# Substitutions in a nanobody designed against FAM136A

The target was protein FAM136A from jawed vertebrates (Gnathostomata).

Target sequence: MAEVQQLRVQEAVDAMVKSVERENIRKMQGLMFRCSANCCEDTQASMQQVHQCIERCHAPLAQAQALVTSELERFQDRLARCTMHCNDKAKDSMDAGTKELQVKRQLDSCVTKCVDDHMHLIPTMTKKMKESLSSIGK

Starting nanobody, numbered sequentially along the chain: EVQLVESGGGLVQPGGSLRLSCAASGYTDSIYRMGWYRQAPGKGREFVAAIIRGGLTTYADSVKGRFTISRDNSKNTVYLQMNSLRAEDTAVYYCAAKGIFGSSYAYWGQGTQVTVSS

Modelled complex:
Amino acid sequence: MAEVQQLRVQEAVDAMVKSVERENIRKMQGLMFRCSANCCEDTQASMQQVHQCIERCHAPLAQAQALVTSELERFQDRLARCTMHCNDKAKDSMDAGTKELQVKRQLDSCVTKCVDDHMHLIPTMTKKMKESLSSIGK
Amino acid sequence: EVQLVESGGGLVQPGGSLRLSCAASGYTDSIYRMGWYRQAPGKGREFVAAIIRGGLTTYADSVKGRFTISRDNSKNTVYLQMNSLRAEDTAVYYCAAKGIFGSSYAYWGQGTQVTVSS
Repeated sequence: MAEVQQLRVQEAVDAMVKSVERENIRKMQGLMFRCSANCCEDTQASMQQVHQCIERCHAPLAQAQALVTSELERFQDRLARCTMHCNDKAKDSMDAGTKELQVKRQLDSCVTKCVDDHMHLIPTMTKKMKESLSSIGK
Repeated sequence: EVQLVESGGGLVQPGGSLRLSCAASGYTDSIYRMGWYRQAPGKGREFVAAIIRGGLTTYADSVKGRFTISRDNSKNTVYLQMNSLRAEDTAVYYCAAKGIFGSSYAYWGQGTQVTVSS
């Protein structure tokens, strides 16, 4: 049961990351390369000036990748704290003498609720993330 | 269970390059994040770089621009390309993996020594 719930949320995160990459990150990567190519067209620029120009072109993509990674880490941390609380409750029940089968059922139910609750957050998180990504470089 | 095996460590001069590999085996579908941590003598373990499901990467500020993390198509092997190495990069480098539920799925390799010296 816990293994099924882990796969559920991992697949949802995979889908969200692929959507964000396809719709936002890939476009920014294309802009970065076009920006870099333009840096190379200035025949009056020194080699150092061209390199600095190219470095500036990479900044928006780096910012976007950091933003997405940071939001995912925050989401994962919240989920992990929820499931850690479930494990703590299961340990308390076992220490109190609750039978192992009942402890497992309680743990599975708790983890399922953690996953369900956090799965409901993904659409809102994705929307806010895409809005933030659209504002980079403006 | 997931098992992690590192390779590629060694001795290199300042400014040189090394490529570390970490092969995962076992129940690798459970892996959400794979990455590298390092530990210099007398210090705590420090985050270096990670790659998550979906392919996004993150880096510690101290290695950004010099190190690149990547993953093979099987998604079971992660690489750390280390360029422009400095004496401060000397450490044991550990591969780590975890599932989305956090520390209960944290797996660590045995570590590989990287030494940067003249």

All structures and effects below were computed rather than measured, and real binding may differ.

## Round 1: L56Y

L56Y was predicted to impair binding severely relative to the starting design, which remained the reference. Leu56, in CDR2, had rested against the target's Val17 and Val68. With the larger tyrosine, no reliable complex emerged, leaving the cause unclear.

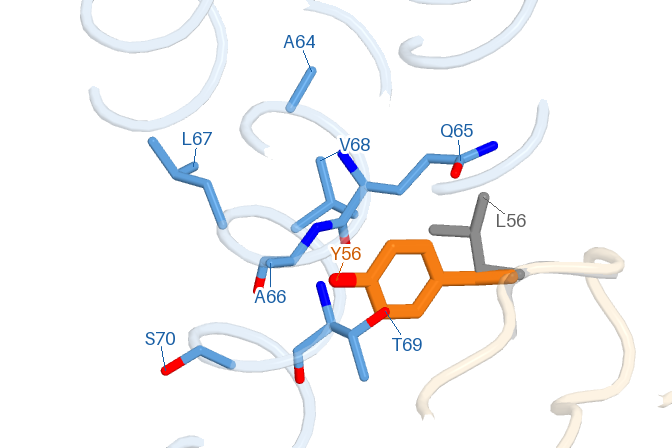
L56Y overlaid on the earlier pose, with the old side chain gray, the new one orange, and target residues including Gln65, Val68 and Thr69 blue. In every panel, a dashed line is a polar contact in that particular model; only those that persist from model to model count as bonds in the text.

## Round 2: I100L/G102S

The CDR3 pair I100L/G102S ranked far lower and was dropped. Ile100 had packed against the target's Val9, Gln10 and Leu79 and made a backbone hydrogen bond to Gln76, while Gly102 only grazed target Gln76 and Ala80. The variant could not be placed with confidence. Leucine's different branching may have spoiled a close fit, but neither substitution was tested alone.

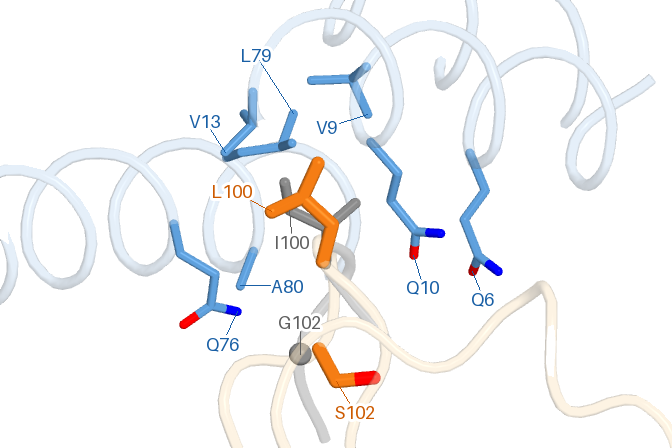
I100L/G102S overlaid on the earlier pose, near target Val9, Gln10, Gln76 and Leu79.

## Round 3: S104Y

With S104Y, the nanobody was expected to be a weaker binder, and the reference stood. Ser104, in CDR3, had no persistent contact with the target, yet its replacement left the binding pose uncertain. The contacts offered no explanation.

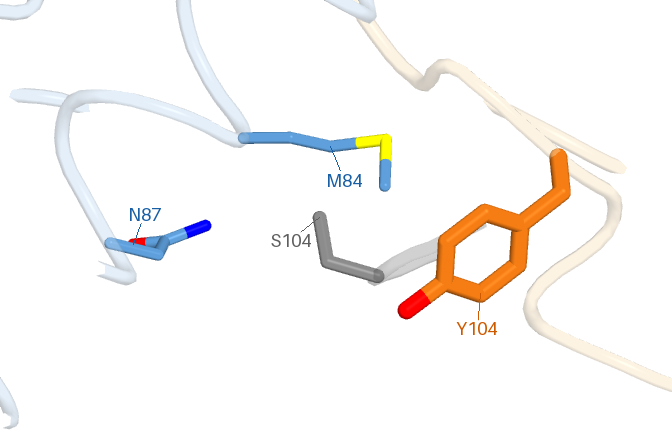
S104Y overlaid on the earlier pose, beside target Met84 and Asn87.

## Round 4: F101K/S104Y

The predicted effect of F101K/S104Y was strongly negative, so it was discarded. Phe101, in CDR3, had nestled among the target's Gln5, Gln6, Val9, Leu79, Thr83, Val111 and Val115, with a backbone hydrogen bond to Thr83. No dependable pose was found for the variant. The drop exceeded that for S104Y alone, suggesting that charged lysine suited this largely nonpolar pocket poorly.

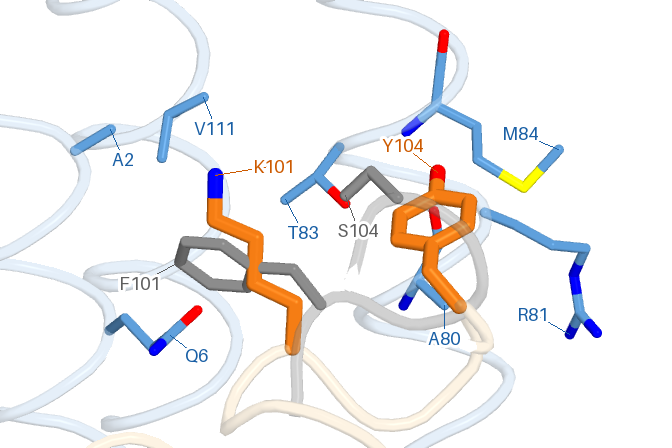
F101K/S104Y overlaid on the earlier pose, near target Gln6, Thr83, Met84 and Val111.

## Round 5: Y32F/L56Y

Y32F/L56Y was predicted to improve binding and became the reference. In CDR1, Phe32 kept the tyrosine's packing against target Gln76 but not against Val13. Tyr56 retained the contacts with target Val17 and Val68, reached Gln65 and formed a hydrogen bond to Glu21, which leucine's side chain cannot do. The binder also gained packing between Tyr27 and target Glu3 and a backbone hydrogen bond from Gly99 to Gln76, while its Thr58 lost packing on Thr69.

Since L56Y alone had ranked far lower, its effect apparently depended on removing the hydroxyl at binder position 32.

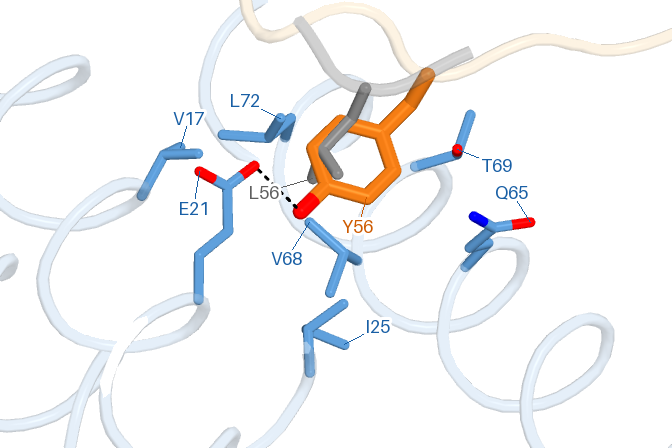
L56Y among target residues including Val17, Glu21, Gln65 and Val68.

## Round 6: I52L/R53N

I52L/R53N, in CDR2, ranked far below the reference and was set aside. Ile52 had lain against the target's Thr69 and Leu72, while Arg53 packed on target Gln10 and Asp14 and formed a salt bridge with the latter. The variant's pose was unresolved. Short, neutral asparagine cannot supply that charge pair, a plausible cost, although the reshaped side chain at position 52 may also have mattered.

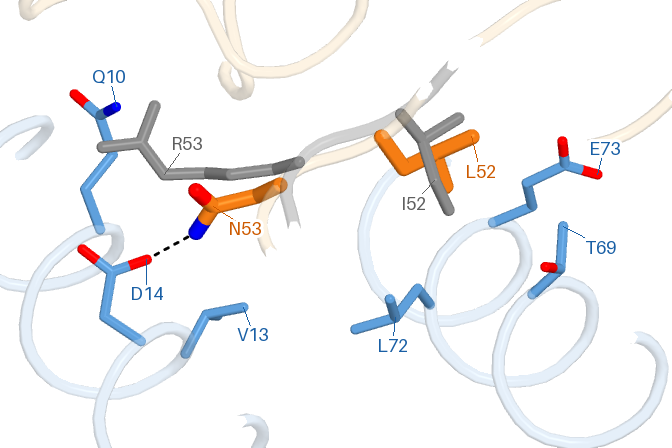
I52L/R53N with target Gln10, Asp14, Thr69 and Leu72.

## Round 7: Y56L

The reversal Y56L was predicted to impair binding, so tyrosine stayed. Leu56 still touched the target's Val17 and Val68 but lacked the packing on Gln65 and the hydrogen bond to Glu21. This isolated a contribution from Tyr56 when Phe32 was present, probably owed to its longer reach and its hydroxyl.

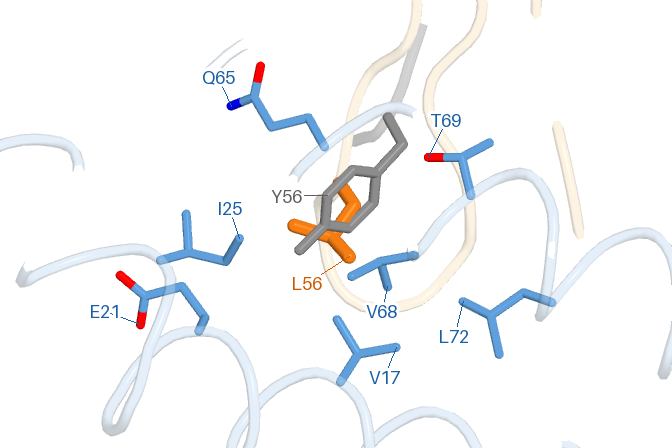
Y56L beside target Val17, Glu21, Gln65 and Val68.

## Round 8: G54H/G102A

G54H/G102A was expected to be a stronger binder and replaced the reference. Gly54, in CDR2, had only brushed target Glu21. His54 packed against the target's Asp14, Val17 and Leu72 and hydrogen-bonded to Asp14, its polar ring suiting a patch that was part acidic and part hydrophobic. Ala102 kept the backbone hydrogen bond to target Gln76 that glycine made in the reference. The binder's Tyr27 lost contact with Glu3, and its Tyr56 with Val17. The new contacts pointed to histidine as the source of the gain, but no variant separated the substitutions.

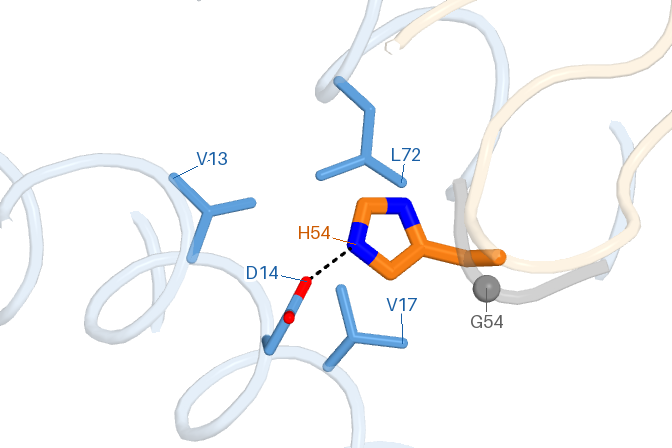
G54H with target Val13, Asp14, Val17 and Leu72.

## Round 9: S30N/F32T

S30N/F32T, in CDR1, ranked about level with the reference and was not adopted. Asn30 packed on and hydrogen-bonded to target Gln6, where serine had bonded through its backbone. Thr32 kept the packing on target Gln76 and added a hydrogen bond. Losses elsewhere may have offset these gains: the binder's Ile52 and His54 left target Leu72, and Ile100 lost its backbone bond to Gln76.

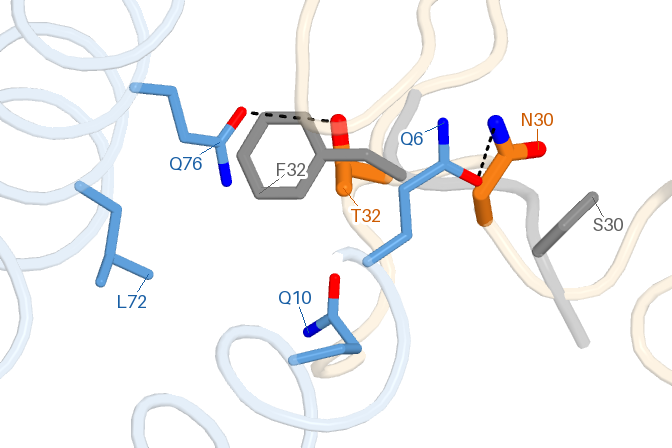
S30N/F32T near target Gln6, Gln10, Leu72 and Gln76.

## Round 10: S30D

The predicted effect of S30D was neutral, leaving the reference unchanged. Asp30 traded serine's backbone hydrogen bond to target Gln6 for one to Gln10 and packed against Gln6. The binder's Phe32 gained contact with target Glu73, but Ile100 slipped from Val9 and Leu79. Position 30 seemed tolerant of small polar residues.

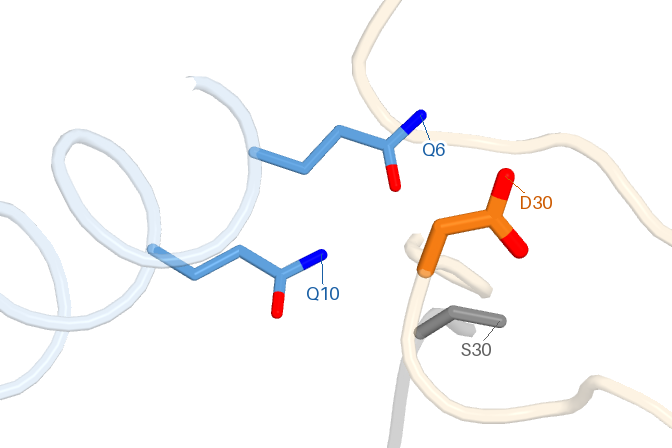
S30D beside target Gln6 and Gln10.

## Round 11: S103E

S103E made no clear difference to predicted binding and was not kept. Ser103, in CDR3, had touched target Met84, and the longer glutamate also reached Ala80 and Arg81. No salt bridge with that arginine appeared, and the broader contact brought no evident benefit.

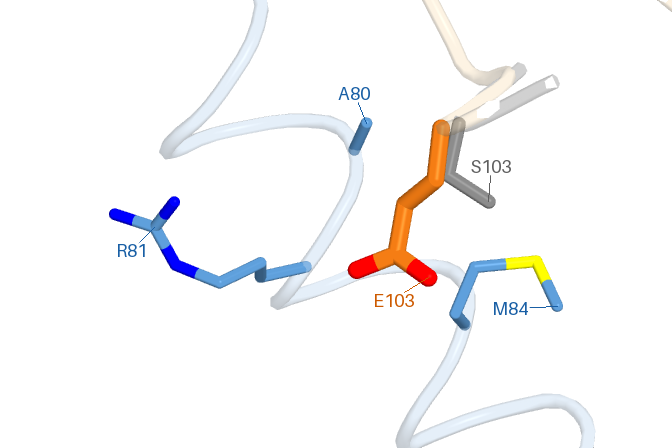
S103E with target Ala80, Arg81 and Met84.

## Round 12: Y56K/F101S

Y56K/F101S was expected to be a much weaker binder and was rejected. It removed both Tyr56, which bonded to target Glu21 and lay on Gln65, Val68 and Thr69, and Phe101, which filled the pocket around target Leu79, Val111 and Val115. The variant had no well-defined pose. Losing either ring could have been responsible, as flexible lysine and small, polar serine offer no comparable flat surface.

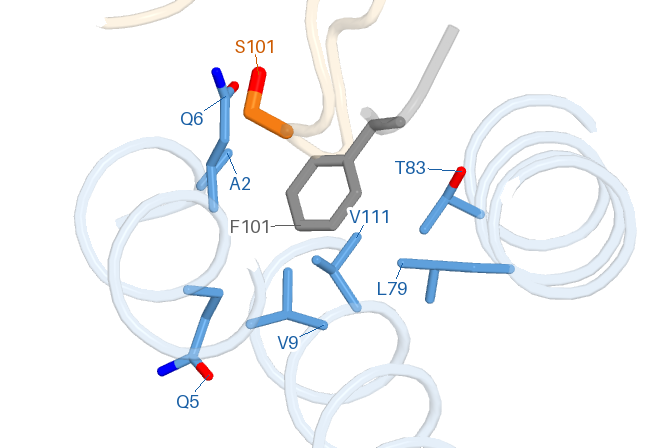
F101S overlaid on the earlier pose, among target residues including Val9, Leu79, Thr83 and Val111.

## Round 13: F32L

For F32L, the predicted effect was large and negative, and phenylalanine was retained. Leu32 still packed on target Gln76, and the binder's Tyr27 regained Glu3. However, its Ile52 and His54 lost target Leu72, and Ile100 lost Leu79. Position 32 may influence how the other loops settle, though the Thr32 variant had also lost the Leu72 contacts without ranking lower, so the explanation remained incomplete.

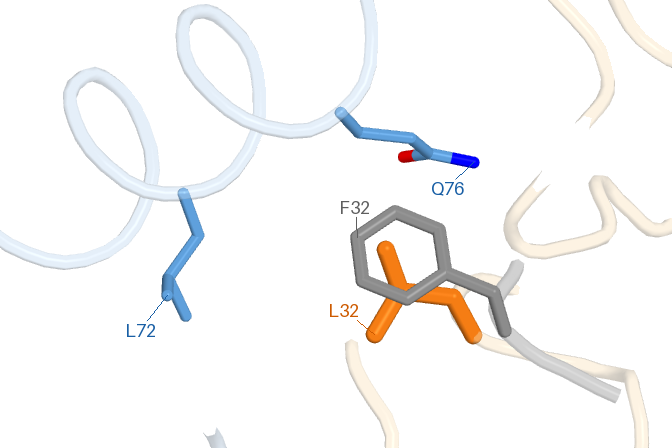
F32L beside target Leu72 and Gln76.

## Round 14: F32H/Y56R

F32H/Y56R ranked much lower, and the reference held. A more polar ring replaced Phe32 against target Gln76, and a cation replaced Tyr56, the partner of target Glu21, Gln65, Val68 and Thr69. No credible pose resulted. As with lysine, a variant offering positive charge to Glu21 fared poorly, but each carried another substitution that could have been to blame.

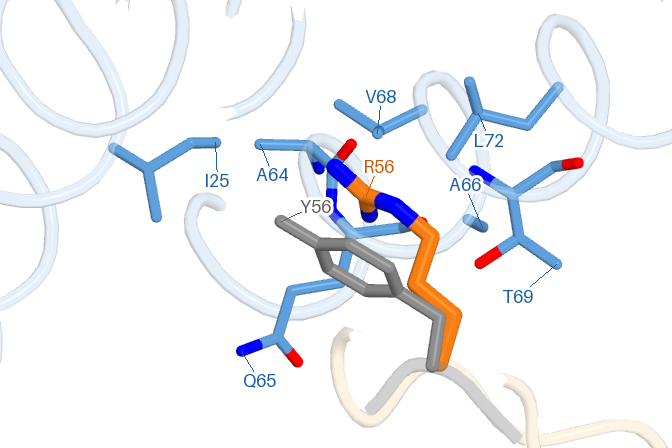
Y56R overlaid on the earlier pose, near target Gln65, Val68 and Thr69.

## Round 15: T58N/F101A

T58N/F101A was predicted to impair binding and was not carried forward. In CDR2, Asn58 hydrogen-bonded to target Glu73, which threonine had scarcely reached. Ala101 preserved the backbone bond to target Thr83 and packing on Gln6, but gave up Gln5, Leu79, Val111, Val115 and the packing on Thr83. The binder's His54 also lost target Leu72, and Ile100 lost Gln6 and Val9. The emptied pocket probably outweighed the new hydrogen bond.

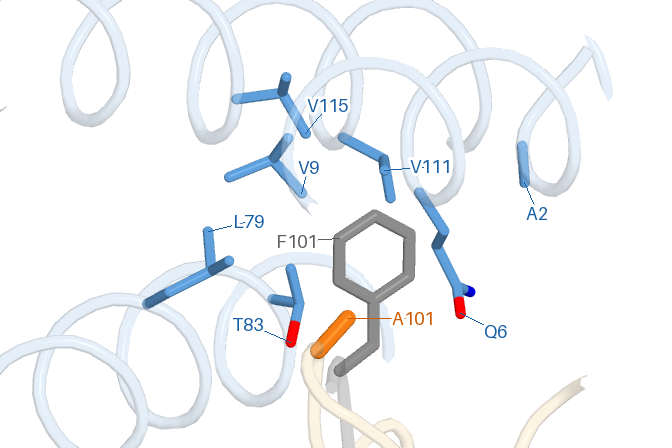
F101A among target residues including Gln6, Leu79, Thr83, Val111 and Val115.

## Round 16: A102E

A102E ranked higher and became the reference. Like alanine, Glu102 hydrogen-bonded to target Gln76 through its backbone, and its side chain made no new contact. Elsewhere, the binder's Tyr27 packed on target Glu3, Phe32 on Glu73 and Phe101 on Val9, while Ile100 lost Gln6. The benefit may have been indirect, through a small adjustment of CDR3.

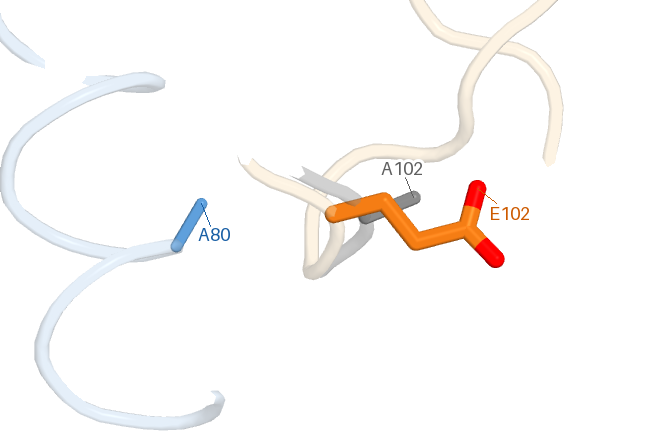
A102E beside target Ala80.

## The final design and the target's preferences

The best design overall carried Y32F/G54H/L56Y/G102E. It was expected to be a far stronger binder than the starting nanobody, and its interface was modelled with confidence.

Final sequence: EVQLVESGGGLVQPGGSLRLSCAASGYTDSIFRMGWYRQAPGKGREFVAAIIRHGYTTYADSVKGRFTISRDNSKNTVYLQMNSLRAEDTAVYYCAAKGIFESSYAYWGQGTQVTVSS

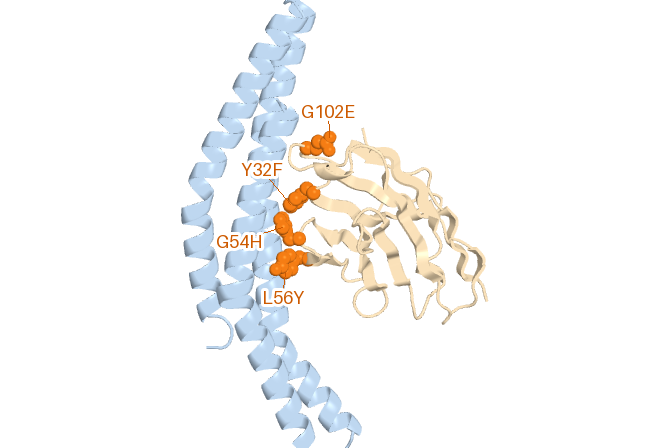
The final complex, with the target pale blue, the binder pale orange and side chains that differ from the start as orange spheres.

On this helical surface, the predictions favored a hydrophobic anchor in CDR3: Phe101 among the target's Val9, Leu79, Val111 and Val115, with Ile100 beside it. Target Gln76 was a hub for hydrogen bonds from the binder's Lys98 and the backbones of Gly99, Ile100 and Glu102. Glutamate ranked above alanine at position 102.

In CDR2, the favored design placed Ile52 on target Leu72, positive Arg53 and the polar ring of His54 at Asp14, and Tyr56 on Val68 with a hydrogen bond to Glu21. Tyr56 was favored alongside Phe32 but not Tyr32. In CDR1, Arg33 paired with target Glu73 and the Asp29 backbone bonded to Gln10, though neither binder residue was varied.

The predictions argued against Leu32, Tyr104 and, from paired substitutions only, small or charged residues at 101, cations at 56 and changes to Ile52, Arg53 or Ile100. The polar replacements tried at 30 and 103 were tolerated but offered no predicted gain.